# Shaping an antibody interface against a death-on-curing family toxin

The starting design is an antibody Fv that sits against a largely helical surface of its target, a death-on-curing family toxin from a type II toxin-antitoxin system of Gammaproteobacteria. Every structure and binding outcome described here is computed, not measured.

Target: MDELSVYYFDVSHAISLHDWIIQETGGLPGIYPDGKGKLESMLEHIKNDVYYPTFEEKLVHLIYSINKLHIFLDGNKRSSLVLANYLLELNGYDYCIKSFLLKWKISLFGLPKVK

Starting design: VH: QVQLQQSGADLVRPGASVKLSCTASGFTYGPPIFHWVKQRPEQGLEWIGRIIPPNGRTKYAPKFQDKATLTADTSSNTAYLQLSSLTSEDTAVYYCGRDWWISSWGQGTTLTVSS VL: DIVMTQSQKLMSTSVGDRVSITCKASQIEEVDVAWYQQKPGQSPKPLIYLDSQRHTGVPDRFTGSGSGTDFTLTINNVQSDDLADYFCLQTYKTPYTFGAGTKLELK

Predicted complex (target, then binder):
């Protein structure tokens, strides 16, 4: 049985992508003073295959943690989706950018049409 | 804004290999993904594939799976397209592009395969 | 693979007209579309991403519309600078696939 081999982005990539989606869609860039440490700890924690034995569990925890821990000053929901899609793509899954951006726009403008 | 500078025009013999380059400069916020596109007058635009430089993960269009090899050098922010076993069908202009929607394009590289 | 069909290869128009260029996906499931303008000897210029989102610097007389599998690029008040080839691209999943293009020319 092969061990789960996952490529992970680091904290600097996460912050860069947060700033990117804020630049594209509006809001406040930046991370709370304790947000970087929380993000680093979370990214190290999901690497543990004992706690997160599947890629899907790692992905779900990434999304959950960014929203629940209030990592960024603004755009935690958008950033969690952008980072989830980036993690998917780094690990060979087809990218589906429309889904996360349409969910963001739909929450502002109306009902979802994806699915 | 990202600027993409491609290597110069090339004239090569059938059966040879060639390696084209694309260097990104300026602010490179957003997904660090390079695409390659082939254009011939009668065949239009064809997506060759894309590479994610941090881990080198690639996707190729089936037509190019055995023709093209994508590589990247993260330290120089440069992506490469290698074409092997060249034939007259490989005579084209080759473009690089960046991000999920190919929102930035290089100036193109003309490749001529001639005996 | 998703085939993107631009049924109009050539469209003739006059300055000031409204022109609609269409693009249809071959699959039942929804796709995401980008639109590009290309003039001879030049790289494609990005116009629209995610069906309807205009790139920075693109005049608002260019609009993208449609959803699911049927997409339209509309050019209002056509100007002589708009004479070019126009391509759609699905950016939903790999391999990305281009339409064959629509050439816009003056009558």
């Amino acid at each position: 049985m092969d061990e789960l081999s996952v490529y992970y982005f680091d904290v600097s990539h996460a912050i860069s992508l947060h700033d990117w989606i804020i630049q594209e869609t509006g809001g406040l860039p930046g991370i709370y003073p304790d947000g970087k440490g929380k993000l680093e700890s979370m990214l190290e924690h999901i690497k543990n295959d004992v706690y997160y034995p599947t890629f899907e569990e790692k992905l779900v925890h990434l999304i959950y943690s960014i929203n629940k821990l209030h990592i960024f000053l603004d755009g935690n929901k958008r950033s969690s989706l952008v980072l989830a899609n980036y993690l998917l793509e780094l690990n060979g899954y087809d990218y589906c950018i429309k889904s996360f951006l349409l969910k963001w726009k739909i929450s502002l403008f109306g009902l979802p049409k994806v699915k | 804004q990202v600027q993409l500078q491609q290597s110069g025009a090339d004239l090569v013999r059938p059966g040879a290999s060639v390696k084209l380059s694309c260097t990104a400069s300026g602010f490179t916020y957003g997904p660090p993904i390079f695409h390659w596109v082939k254009q011939r007058p009668e065949q239009g635009l064809e997506w060759i594939g894309r590479i994610i430089p941090p881990n080198g993960r690639t996707k190729y269009a089936p037509k190019f799976q055995d023709k093209a090899t994508l590589t990247a050098d993260t330290s120089s922010n440069t992506a490469y397209l290698q074409l092997s076993s060249l034939t007259s069908e490989d005579t084209a202009v080759y473009y690089c592009g960046r991000d999920w929607w190919i929102s930035s394009w290089g100036q193109g590289t003309t490749l001529t395969v001639s005996s | 693979d998703i085939v993107m069909t631009q049924s109009q290869k050539l469209m003739s128009t006059s300055v000031g007209d409204r022109v609609s260029i269409t693009c249809k996906a071959s699959q039942i499931e929804e796709v995401d579309v980008a639109w590009y303008q290309q003039k001879p000897g030049q790289s494609p210029k990005p116009l629209i991403y995610l069906d309807s989102q205009r790139h920075t610097g693109v005049p608002d007389r260019f609009t993208g519309s449609g959803s699911g599998t049927d997409f339209t690029l509309t050019i209002n008040n056509v100007q002589s600078d708009d004479l070019a080839d126009y391509f759609c691209l699905q950016t939903y999943k790999t391999p990305y696939t281009f339409g064959a293009g629509t050439k816009l020319e003056l009558k």

Binder residues are marked HC (heavy chain) or LC (light chain), and unmarked residues belong to the target. Numbering runs sequentially along each chain.

In HC CDR1, HC Y29 and HC P31 lie against target W20, and HC P32 meets Y86. HC CDR2 covers Y7 and the stretch from E89 to G92. In HC CDR3, HC W100 and HC W101 both contact W20 and I97. LC D32 and LC D51 form salt bridges with K98, while LC CDR3 reaches D94 and C96.

## The loops facing target K98 and Y86

The variant LC D32E leaves predicted affinity essentially unchanged. The longer glutamate still lies against K98 and also reaches C96, but loses the salt bridge, so gain and loss may cancel. The starting design remains the current lead.

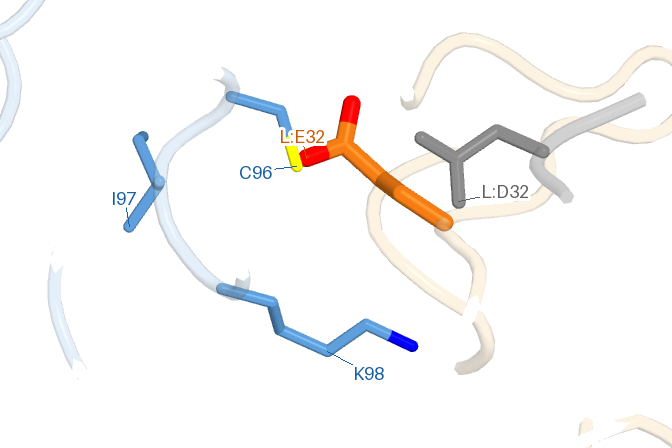
LC D32E, with the old side chain in gray, the new one in orange, and target C96, I97 and K98 in blue. Throughout, dashed lines are the polar contacts of just the one model drawn; the text goes by what most predictions agree on, which may be fewer bonds.

With HC P53L, in CDR2, predicted affinity rises. The proline makes no lasting contact, whereas the leucine backbone hydrogen-bonds to Y86. Nearby, HC I52 gains Y86, and HC P54 gains H13 while losing its backbone bond to Y7. Removing the proline ring frees an amide NH and relaxes the backbone, which may matter more than the new side chain. The edit is carried forward.

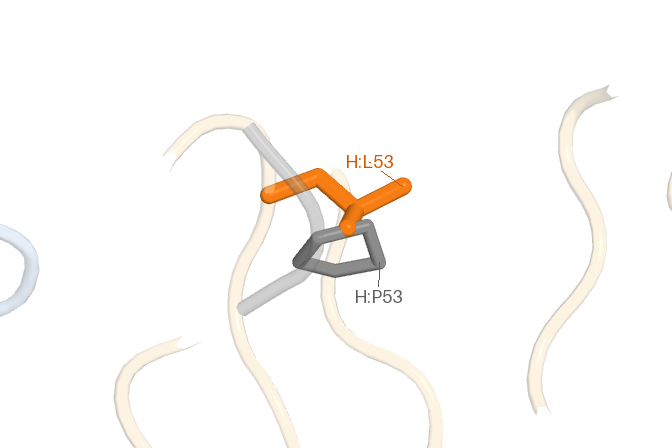
HC P53L, with no target residue near enough to be drawn.

## The helical face around target W20

The combination of HC G30Y, HC W100Y and LC Y49L is strongly disfavored by the calculation. HC Y30 finds no stable partner where glycine grazed the helix. HC Y100 loses W20, K98 and the hydrogen bond to E89, and the framework edit at LC 49 removes a hydrogen bond to the E24 backbone. The binder also shifts on the target, and no single edit can be assigned the blame.

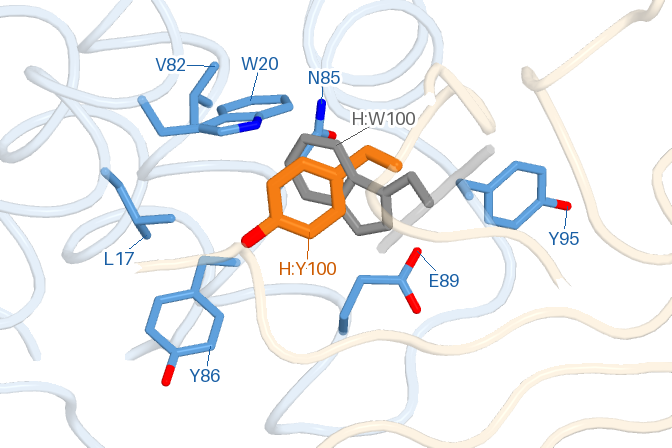
HC W100Y among target L17, W20, V82, N85, Y86, E89 and Y95.

HC P31T is expected to reduce affinity. The proline ring rests on L17 and W20, while threonine holds neither. New CDR3 contacts with L17 and I21 come with an approach of HC D99 to the like-charged E24. A rigid, nonpolar ring appears to suit this hydrophobic patch, and proline stays.

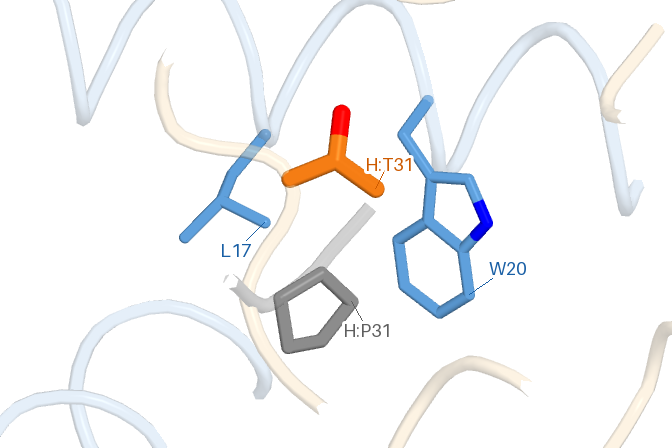
HC P31T beside target L17 and W20.

For HC Y29T, predicted affinity rises. Tyrosine lies against W20, which threonine only brushes, so the local contacts do not explain the gain. Elsewhere, HC R57 gains L90 and the LC V31 backbone bonds to K98, suggesting that the smaller residue lets the Fv settle differently. This variant becomes the current lead.

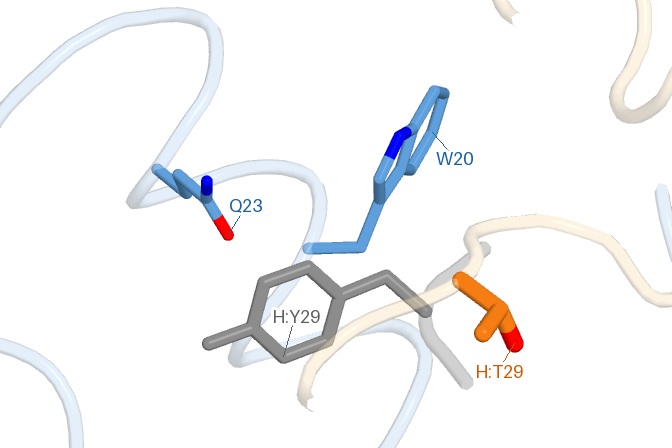
HC Y29T near target W20 and Q23.

## The heavy-chain loops between target W20 and L90

The CDR2 edit HC I52V is disfavored by the calculation. Isoleucine spans Y86, E89 and L90, but valine, one carbon smaller, no longer reaches Y86. HC R57 also loses its packing against L90. A new salt bridge from HC K59 to D94 apparently fails to compensate, and the edit is set aside.

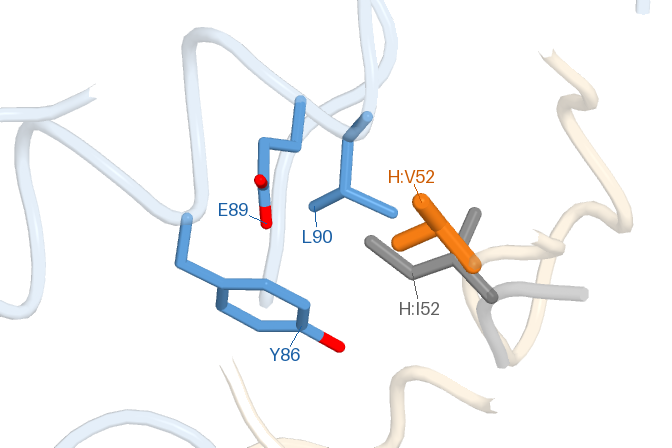
HC I52V with target Y86, E89 and L90.

When HC T28P, HC G30F and HC W101Y are made together, predicted affinity falls sharply. The phenylalanine gains H13, S16, L17 and a backbone bond to W20. However, HC P28 only skims W20, where threonine packed, and HC Y101 gives up both W20 and I97. These losses may outweigh the new contacts, although the edits cannot be separated.

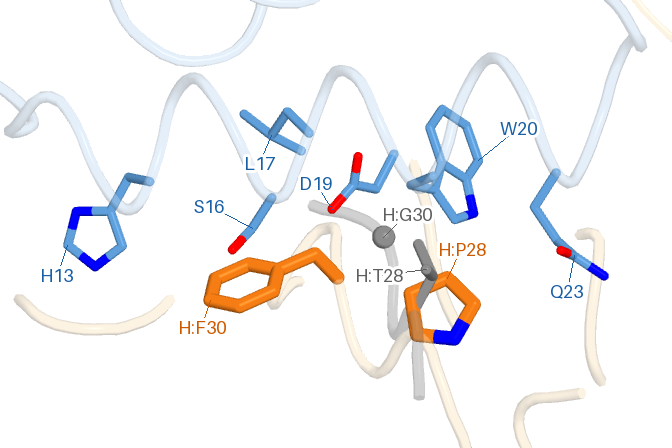
HC G30F and HC T28P along target H13, S16, L17, D19, W20 and Q23.

HC N55R is expected to reduce affinity greatly. Arginine preserves the asparagine's contact with Y7 and its bond to the L90 backbone, and adds packing against L90. Its neighbors lose out: HC R57 no longer packs against L90, and HC K59 loses its bond to the G92 backbone. Another long cation may crowd this already basic loop.

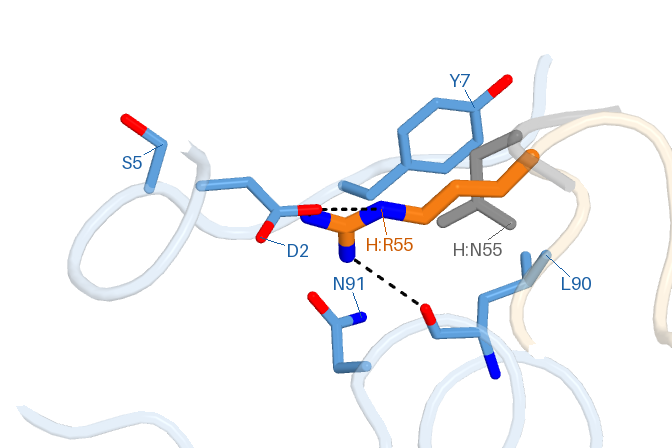
HC N55R near target D2, S5, Y7, L90 and N91.

## The LC CDR2 edge and the central helix

The variant carrying HC L53V, LC D51N and LC Q53W is disfavored by the calculation. Tryptophan reaches T25, where glutamine had no partner, but neutral LC N51 loses the salt bridge to K98. HC V53 lacks the backbone bond to Y86, so simply avoiding proline does not guarantee that bond. Either loss could contribute, and the current lead stands.

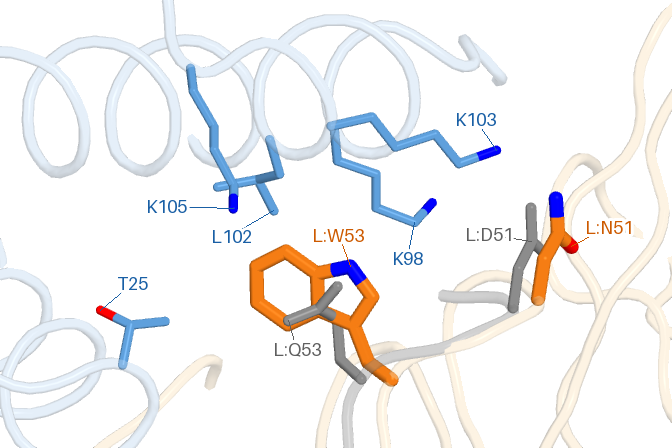
LC Q53W and LC D51N with target T25, K98, L102, K103 and K105.

With HC R50E, HC W100F and LC Q53F, predicted affinity falls. Glutamate replaces an arginine that lightly touched E89, bringing like charges together. HC F100 keeps V82, N85, Y86 and E89 but loses W20, I97 and the hydrogen bond to E89, while LC F53 stays unengaged. Repulsion is a plausible cause, though it is not tested alone.

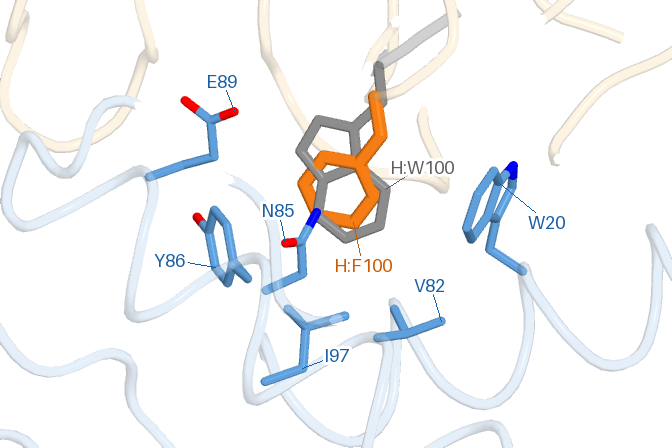
HC W100F among target W20, V82, N85, Y86, E89 and I97.

On its own, LC Q53L is expected to reduce affinity. Glutamine has no persistent contact, and leucine merely grazes I106. Meanwhile, HC W100 loses I97 and LC V31 loses its backbone bond to K98. The added hydrophobic group seems to bury too little surface to offset these changes.

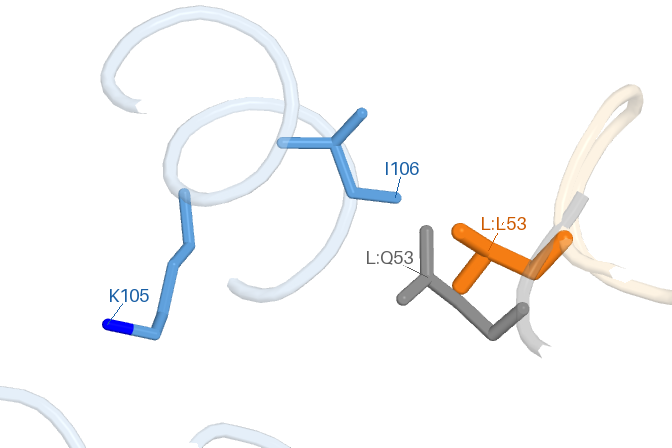
LC Q53L near target K105 and I106.

## The turns of HC CDR1 and CDR2

HC P32A is strongly disfavored by the calculation. Proline lies against Y86, and alanine loses that contact. HC W100 also parts from I97, and LC D32 from K98. The proline probably supplies both a nonpolar surface for the aromatic ring and a constraint on the loop's shape.

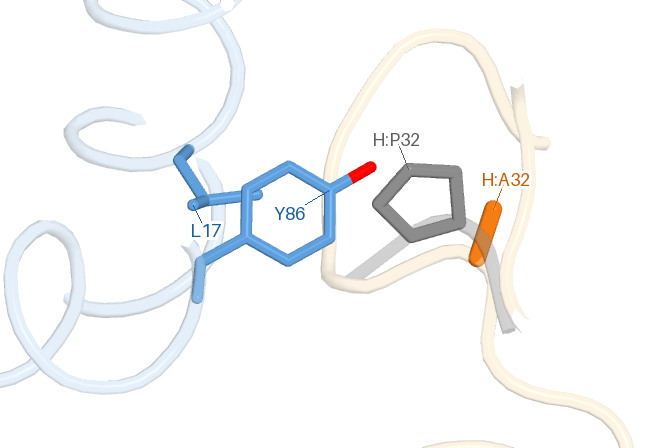
HC P32A beside target L17 and Y86.

Combining HC T28S, HC P54T and LC T94I brings a large fall in predicted affinity. Serine loses W20, and isoleucine cannot make the threonine's side-chain hydrogen bond to D94. HC T54 trades H13 for L90 and bonds to Y7 and Y86, but the binder shifts and HC L53 loses its own bond to Y86. New hydrogen bonds need not compensate for a disturbed fit.

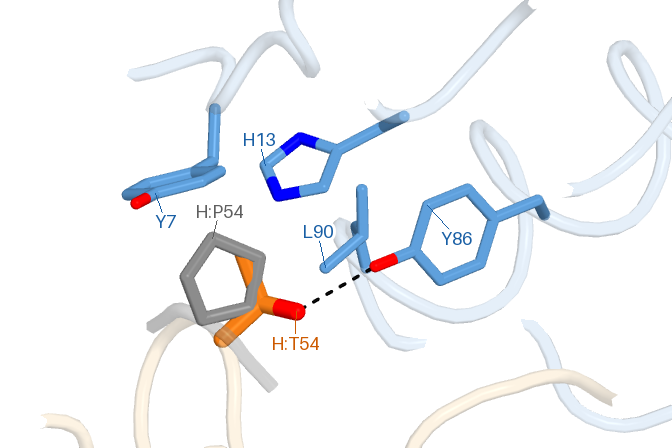
HC P54T with target Y7, H13, Y86 and L90.

For HC G30D, predicted affinity falls steeply. Glycine only brushes L17 and W20, whereas aspartate presses a charged side chain against W20. More distant contacts with I97 and K98 are lost too. Together with the tyrosine and phenylalanine variants, this suggests a need for glycine's small size or backbone freedom. The current lead still carries only HC P53L and HC Y29T.

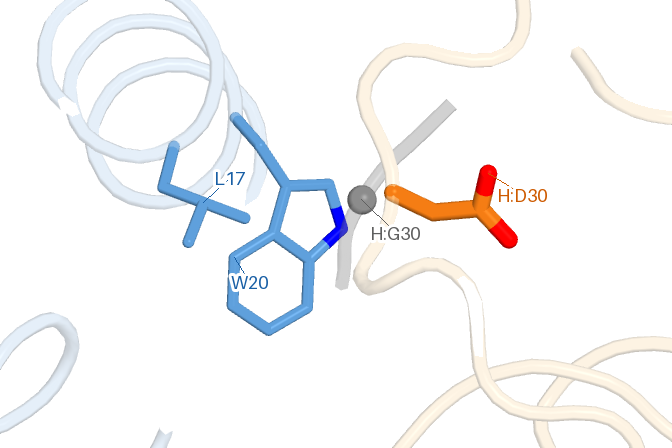
HC G30D beside target L17 and W20.

## The central helix and the target loop around D94

Together, HC W100F, LC D32E and LC K93F are favored by the calculation, and all are carried forward. HC F100 again keeps V82, N85, Y86 and E89 while giving up W20, I97 and the hydrogen bond. LC E32 stays against K98. LC F93 meets D94 and Y95, where lysine had no regular partner, and HC K59 gains a salt bridge to D94. The new aromatic contact is an attractive explanation, but no variant isolates it.

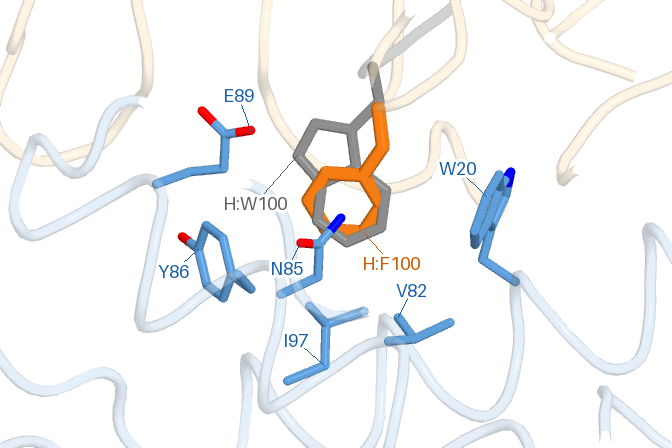
HC W100F surrounded by target W20, V82, N85, Y86, E89 and I97.

The set HC P31D, HC R57M and HC F100Y is expected to reduce affinity greatly. Aspartate abandons L17 and W20 and approaches the like-charged E89. Methionine keeps G92 but loses N91 and the bond to the L90 backbone. Of the phenylalanine's partners, tyrosine retains only N85, perhaps because its hydroxyl fits poorly. Each edit sheds contacts, and none is kept.

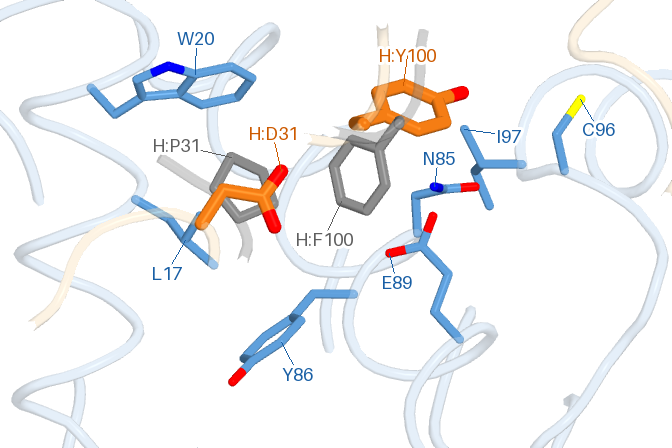
HC F100Y and HC P31D with target L17, W20, N85, Y86, E89, C96 and I97.

With HC I52V, HC K59M and LC Y49F, predicted affinity rises, and the variant becomes the current lead. Methionine replaces the lysine's polar links to G92 and D94 with packing against both. LC F49 settles against T25, which tyrosine only grazed. Valine, disfavored alone in an earlier background, now retains Y86 along with E89 and L90. HC P54 regains H13, and HC R57 again packs against L90. The effect of HC I52V may depend on its neighbors, or the other edits may outweigh its cost.

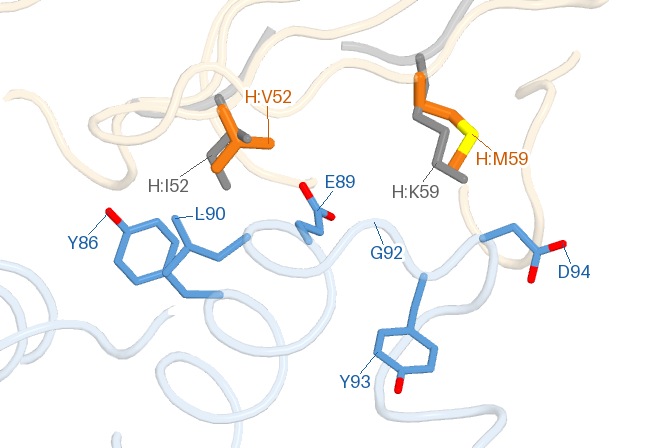
HC I52V and HC K59M along target Y86, E89, L90, G92, Y93 and D94.

## The interface as a whole

The best design carries HC Y29T, HC I52V, HC P53L, HC K59M, HC W100F, LC D32E, LC Y49F and LC K93F. The calculation strongly favors it over the start, and its interface is predicted with confidence.

Final design: VH: QVQLQQSGADLVRPGASVKLSCTASGFTTGPPIFHWVKQRPEQGLEWIGRIVLPNGRTMYAPKFQDKATLTADTSSNTAYLQLSSLTSEDTAVYYCGRDFWISSWGQGTTLTVSS VL: DIVMTQSQKLMSTSVGDRVSITCKASQIEEVEVAWYQQKPGQSPKPLIFLDSQRHTGVPDRFTGSGSGTDFTLTINNVQSDDLADYFCLQTYFTPYTFGAGTKLELK

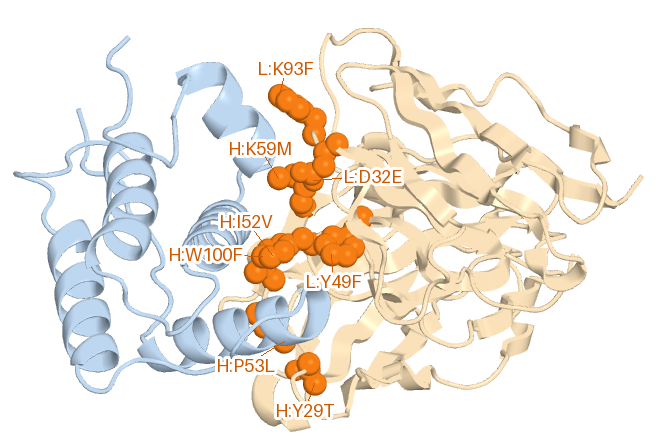
The whole final complex, with the target in pale blue, the binder in pale orange and side chains that differ from the start as orange spheres.

On the helical face formed by L17, W20, V82 and Y86, the predictions favor nonpolar rings: prolines at HC 31 and HC 32, phenylalanine or tryptophan at HC 100, and tryptophan at HC 101. Beside them they favor compact residues, with threonines at HC 28 and HC 29 and glycine at HC 30.

Along Y86 to Y95, the favored design combines aliphatic packing from HC V52 and HC M59 with an aromatic contact from LC F93. Hydrogen bonds link the HC L53 backbone to Y86, HC N55 and HC R57 to the L90 backbone, and the LC CDR3 backbone to D94 and C96. Charges are complementary, with HC R50 opposite E89, and LC E30 and LC D51 opposite K98.

The clearest things to avoid, according to the single-edit predictions, are aspartate at HC 30, loss of either HC CDR1 proline, arginine at HC 55 and leucine at LC 53. The combined variants argue, less decisively, against tyrosine at HC 100, acidic side chains near target E89, and removing the charge at LC 51.